Engineer: A binder has to cover greasy side chains without stranding the polar groups beside them. How does a nanobody manage that on this DUF2922 domain-containing protein from Bacilli, where helices, strands and loops meet?

The target sequence is: MTSVLEMKFEAANGKILTLSLNDPKPNLTSTDVSNAMQMIINQDVFHLDGAPLAGVKQARLIDKTITDIL

The starting nanobody is: QVQLQESGGGLVQAGGSLRLSCAGSGRISDFFLIAWFRQAPGKEREFVSSIFIDDDLTVYRDSVKGRFTIARDNAANAVYLQMNSLKPEDTAVYYCAAIDKSTLKVYWGQGTQVTVSS

Folding the sequences together gives this model.
Amino acid sequence: MTSVLEMKFEAANGKILTLSLNDPKPNLTSTDVSNAMQMIINQDVFHLDGAPLAGVKQARLIDKTITDIL
Amino acid sequence: QVQLQESGGGLVQAGGSLRLSCAGSGRISDFFLIAWFRQAPGKEREFVSSIFIDDDLTVYRDSVKGRFTIARDNAANAVYLQMNSLKPEDTAVYYCAAIDKSTLKVYWGQGTQVTVSS
Repeated sequence: MTSVLEMKFEAANGKILTLSLNDPKPNLTSTDVSNAMQMIINQDVFHLDGAPLAGVKQARLIDKTITDIL
Repeated sequence: QVQLQESGGGLVQAGGSLRLSCAGSGRISDFFLIAWFRQAPGKEREFVSSIFIDDDLTVYRDSVKGRFTIARDNAANAVYLQMNSLKPEDTAVYYCAAIDKSTLKVYWGQGTQVTVSS
């Protein structure tokens, strides 16, 4: 079982930056995820076409299950 | 519970160098990123530099680029900030912060004072 936390940030111009984190713990809280994403925004160095990150767009946990049929 | 501890602060003359270190009770590989922030008296806390642990991607605020270097030290289980060509405007309390890879919790150190005299 592998899991990926996908974190999407919106820049001031509407463009999206996506960061991913492999194998997070299964009991993530929205507060912890939001605080981490806000810390990344507060670095104020991630710009898309000259626009800084302005906010959190979305965060989702993606679980992947691979079952061998053979 | 993760606890971060900064060290290496002090008093230095303009043009001088200092090396800050950030170590925690856990392994450096347990973090998604480790960052340095600073806060001068009467000012808001501001970002200085960060390192994303798995790919060693480094990020710097523009005003320190070329003067400061962030890197991990696996032997010491720490991240350091090498600060060269220091200026009086670099005077601040420097804080280490980290995001735990598994929980996404953000941890902050207690801060270490850097004073650059002219």

Analyst: Shape and chemistry have to match together, since burying a polar group without a partner costs energy. All the structures here are computed, as is every verdict on whether a mutation helps, hurts or leaves binding alone. Numbering runs sequentially along each chain and follows no antibody scheme. The starting nanobody is our first working design, and it has no reliably predicted position on the target.

Engineer: What happens with A97I and K105E, both in the binder's CDR3?

Analyst: The variant ranks worse. It adds branched bulk at 97 and reverses the charge at 105, but neither version docks convincingly, so no contacts explain the drop or divide the blame.

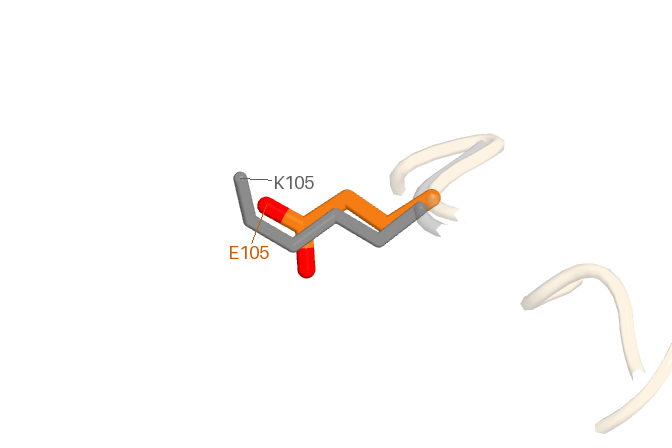
Binder mutation K105E, with the old binder laid onto the new pose and the old side chain gray, the new one orange and blue reserved for target residues, none close enough to draw. Here and below, any dashes link polar atoms that lie close in one sampled model; the text follows the consensus of the predictions, so the two can differ.

Engineer: And L57S, in CDR2?

Analyst: Predicted affinity falls. A hydrophobic side chain gives way to a small hydroxyl-bearing one, and with the pose still unresolved, the cause is unclear.

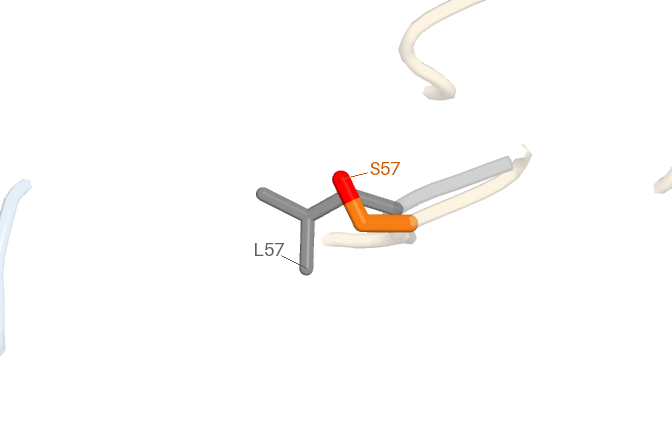
Binder mutation L57S, with the old binder laid onto the new pose and no target residue near enough to show.

Engineer: How about L33K in CDR1 together with I99V in CDR3?

Analyst: That is a poorer predicted binder. One mutation introduces a positive charge and the other trims a methyl group. There is no dependable complex in which to separate their effects.

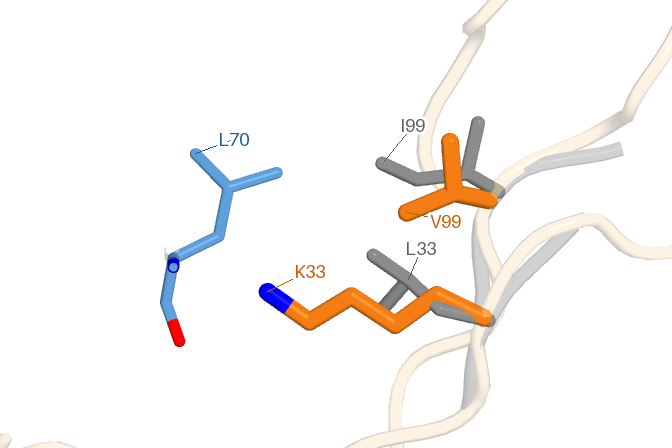
Binder mutations L33K and I99V with target L70, the old binder laid onto the new pose.

Engineer: What does K105S do in CDR3?

Analyst: It ranks worse too. Removing the lysine's charge fails here, as reversing it did alongside A97I. The lysine may be useful, though the uncertain placement cannot show how.

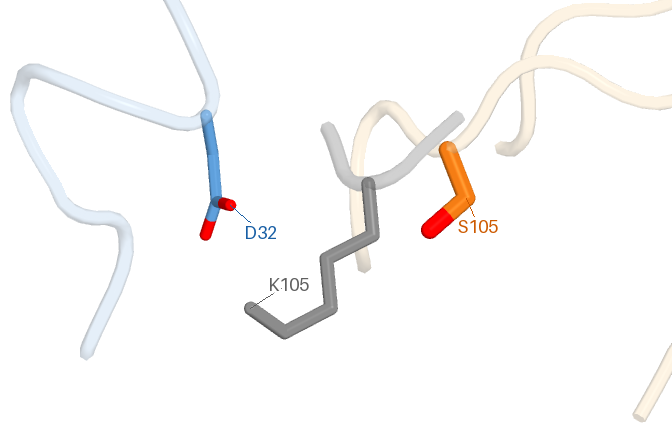
Binder mutation K105S, shown with target D32.

Engineer: What about its neighbor, with L104K?

Analyst: The modelled interaction gets weaker. Lysine keeps a long carbon chain but ends in a charge that is costly to bury. Without a trustworthy pose, that is only a possible reason.

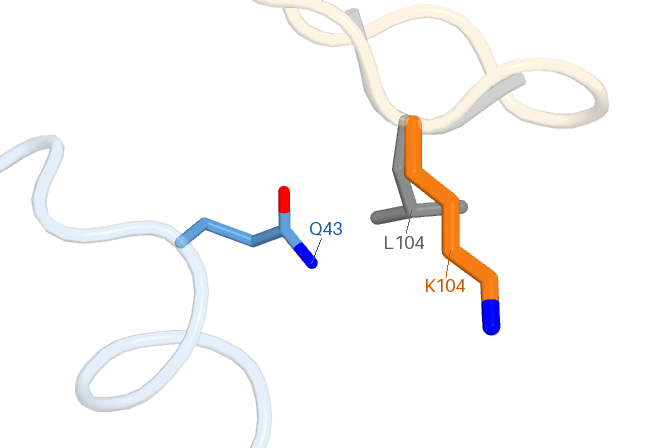
Binder mutation L104K with target Q43, the old binder laid onto the new pose.

Engineer: Back in CDR1, what comes of L33E?

Analyst: Predicted affinity drops, and the docking stays uncertain. Variants with either charge at 33 have now lost ground, which suggests a preference for a nonpolar side chain.

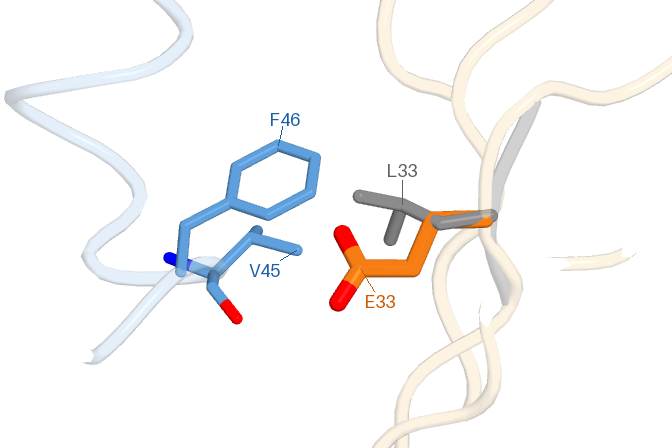
Binder mutation L33E with target V45 and F46, the old binder laid onto the new pose.

Engineer: Suppose F32T in CDR1 is combined with S102G in CDR3?

Analyst: The pair ranks worse. An aromatic ring disappears and CDR3 probably becomes more flexible, but there are no reliable contacts to implicate either. The starting sequence remains the working design.

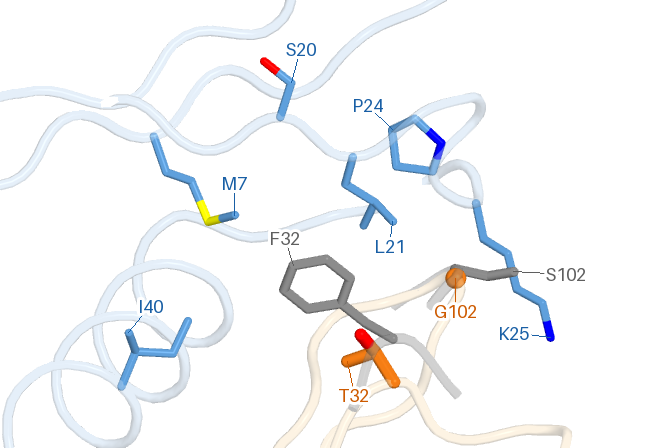
Binder mutations F32T and S102G, shown with target M7, S20, L21, P24, K25 and I40.

Engineer: And S102Y at that same CDR3 position?

Analyst: This is a better predicted binder, and it becomes the working design. Where the serine version had no settled pose, binder Y102 now lies against K25 in a target loop, and their backbones form a hydrogen bond. Serine has the same backbone groups, so I infer that the ring makes the difference, perhaps by resting along the lysine's carbon chain and steadying the loop.

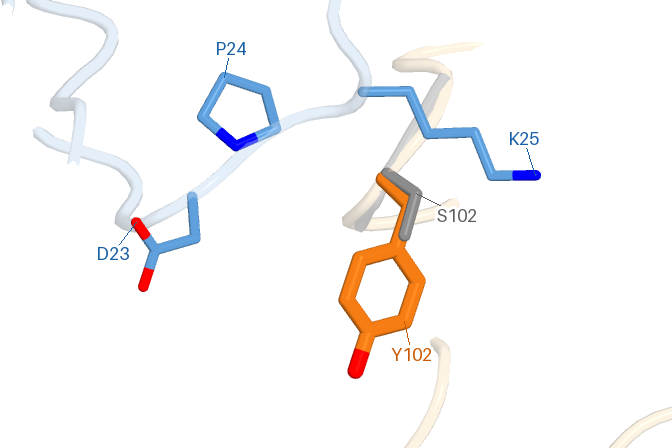
Binder mutation S102Y, shown with target D23, P24 and K25.

Engineer: On that background, what do F32S in CDR1 and K105S in CDR3 give?

Analyst: A far weaker modelled interaction, and the defined pose is lost. In the working design, binder F32 covers M7 and L21 on the target's strands, while binder K105 forms a salt bridge with target D32 on a helix. Serine offers neither the ring's nonpolar surface nor the lysine's reach and charge. Both losses plausibly matter, though their shares are unknown.

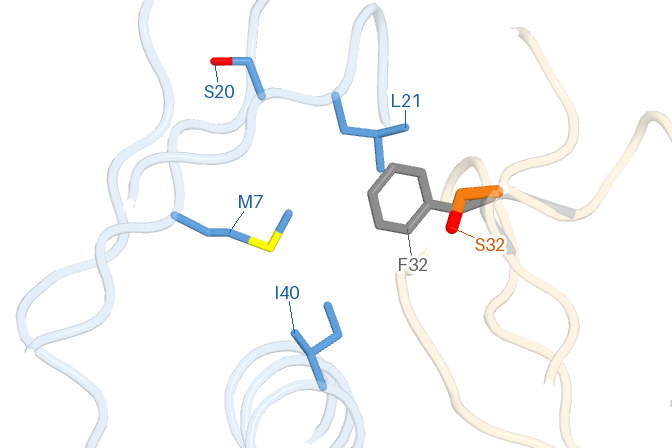
Binder mutation F32S with target M7, S20, L21 and I40, the variant laid onto the earlier design's pose.

Engineer: What is the effect of L104R in CDR3?

Analyst: Predicted affinity falls sharply. Binder L104 nestles among target L5, L21, V33 and A36, a hydrophobic patch between strands and helix, whereas the arginine variant finds no convincing placement. A bulky charged group probably cannot be accommodated there, which also fits the earlier result with lysine.

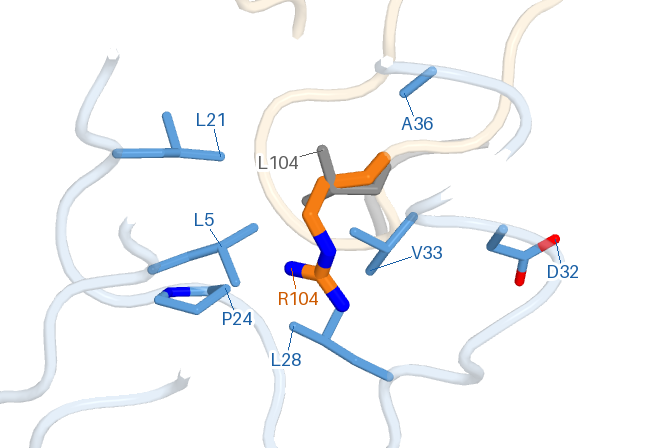
Binder mutation L104R with target L5, L21, P24, L28, D32, V33 and A36, the variant laid onto the earlier design's pose.

Engineer: How does S50T in CDR2 fare with L104I in CDR3?

Analyst: It ranks about the same, so the working design stays. Binder T50 preserves serine's hydrogen bond to target Q43 and also presses against that residue. Binder I104 keeps target L5, V33 and A36, trading L21 for M7 and D32. Elsewhere, binder L33 loses target I40, and binder V59 loses target F46. These conservative swaps seem tolerated together, with gains and losses perhaps cancelling.

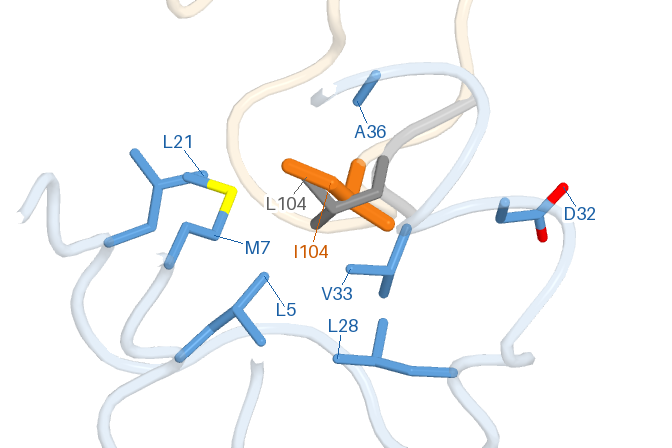
Binder mutation L104I, shown with target L5, M7, L21, L28, D32, V33 and A36.

Engineer: What about A35M, in CDR1?

Analyst: The variant ranks worse. Binder A35 only grazes target M39 and Q43, which might look like a gap to fill, yet with methionine the pose becomes unreliable. There may simply be too little room for a long side chain.

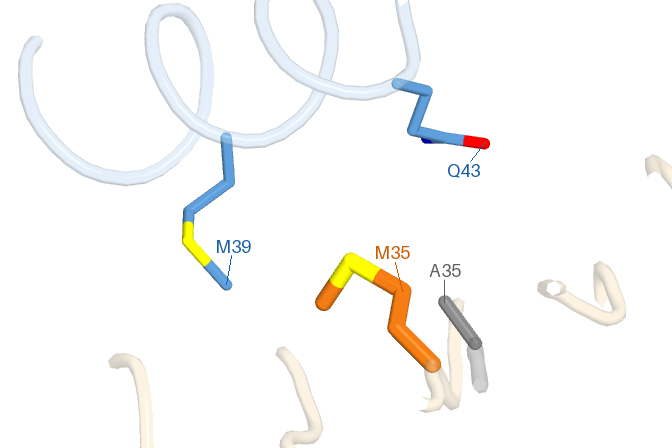
Binder mutation A35M, shown with target M39 and Q43.

Engineer: And L33M, in the same loop?

Analyst: The modelled interaction gets stronger, and M33 joins the working design. Leucine sat against M39 and I40 on the target's helix. Methionine keeps both and extends to target Q43, although binder F37 loses its contact with that glutamine. A flexible, unbranched chain may follow this surface better while staying nonpolar, unlike the lysine and glutamate tried earlier.

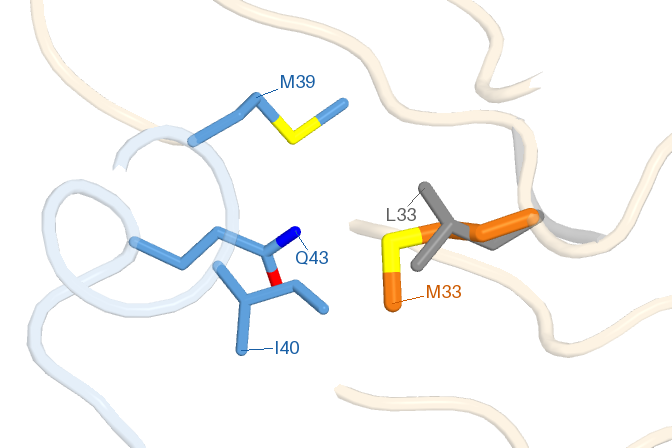
Binder mutation L33M, shown with target M39, I40 and Q43.

Engineer: What follows from I34V in CDR1 with T58P in CDR2?

Analyst: Predicted affinity rises substantially, and both mutations are carried forward. Neither position touches the target consistently, before or after, so contacts do not explain the gain. Valine might adjust the binder's internal packing, and proline might stiffen the backbone next to binder V59. Those are guesses, and neither mutation can be credited alone.

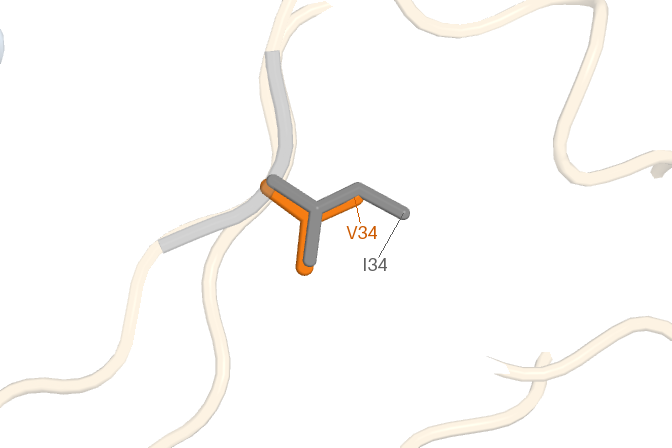
Binder mutation I34V, with no target residue close enough to be drawn.

Engineer: What about K101R and Y102W, side by side in CDR3?

Analyst: They make a better predicted binder, and the working design takes both. Binder K101 only brushed target L21 and P24, while R101 lies against L21 and hydrogen bonds to the backbone of target N22. Binder W102 retains tyrosine's side-chain contact and backbone hydrogen bond with target K25. Arginine's broad head is well suited to reaching a backbone carbonyl, but tryptophan's larger ring could contribute too, so the gain belongs to the pair.

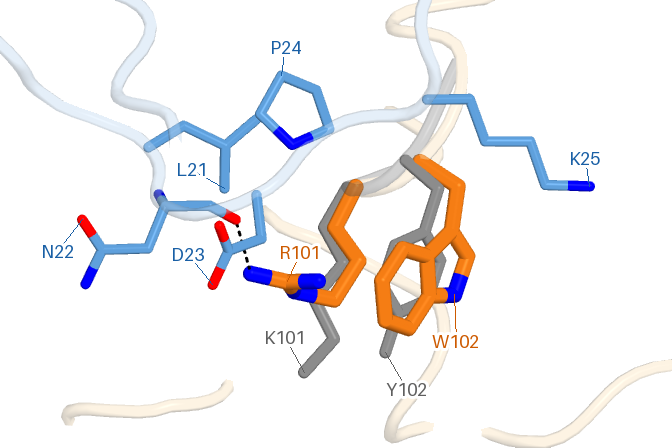
Binder mutations K101R and Y102W, shown with target L21, N22, D23, P24 and K25.

Engineer: And F32H in CDR1 with F52E in CDR2?

Analyst: That variant ranks far worse and no longer docks dependably. Binder F32 had covered target M7 and L21, and binder F52 had rested against target L19 and F46. Histidine keeps a ring but is more polar, and glutamate brings a charge to a greasy surface. Every variant replacing F32 has done worse, consistent with a need for its hydrophobic ring, but each carried another mutation as well.

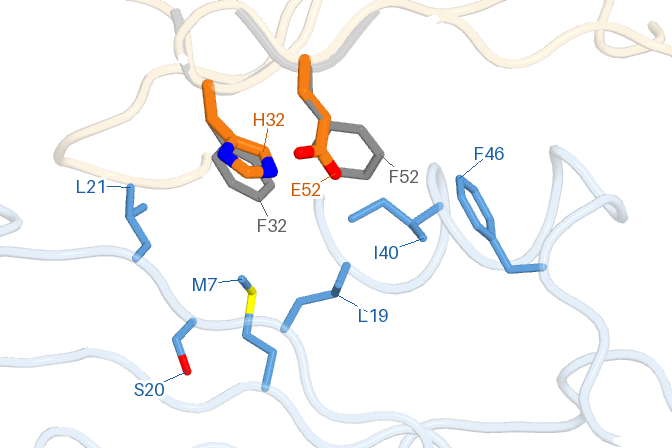
Binder mutations F32H and F52E with target M7, L19, S20, L21, I40 and F46, the variant laid onto the earlier design's pose.

Engineer: Which design comes out best overall?

Analyst: The one carrying L33M, I34V, T58P, K101R and S102W, the last reached by way of tyrosine. It ranks far better than the start and has a confidently predicted interface, though whether it really binds is unknown.

Its sequence is: QVQLQESGGGLVQAGGSLRLSCAGSGRISDFFMVAWFRQAPGKEREFVSSIFIDDDLPVYRDSVKGRFTIARDNAANAVYLQMNSLKPEDTAVYYCAAIDRWTLKVYWGQGTQVTVSS

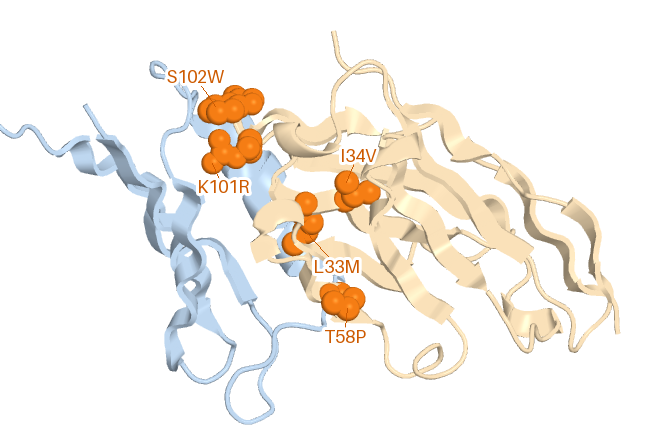
The whole final complex, with the target pale blue, the binder pale orange and side chains that differ from the start as orange spheres.

Engineer: So what does this target want from a binder?

Analyst: The predictions favor a broad hydrophobic face with a few well-placed polar partners. Binder F32 and F52 supply rings for target M7, L21, L19 and F46, and an aliphatic residue at binder 104 fills the patch around target L5, V33 and A36. Binder M33, A35, F37, I99 and V106 line the target helix from N35 to I40, with methionine preferred over leucine at 33, where only its I40 contact persists in the final model. Binder F47 and V59 cover the region around target V45.

The polar partners are a hydroxyl at binder 50 for target Q43, arginine at binder 101 for the target N22 backbone, and lysine at binder 105 for target D32. A large aromatic at binder 102 suits target K25, and the binder's V34 and P58 are worth keeping as a pair despite making no lasting contact. The predictions argue against charges at binder 33 or 104 and extra bulk at 35, and, less certainly, against polar replacements for F32 and F52 or giving up the positive charge at 105.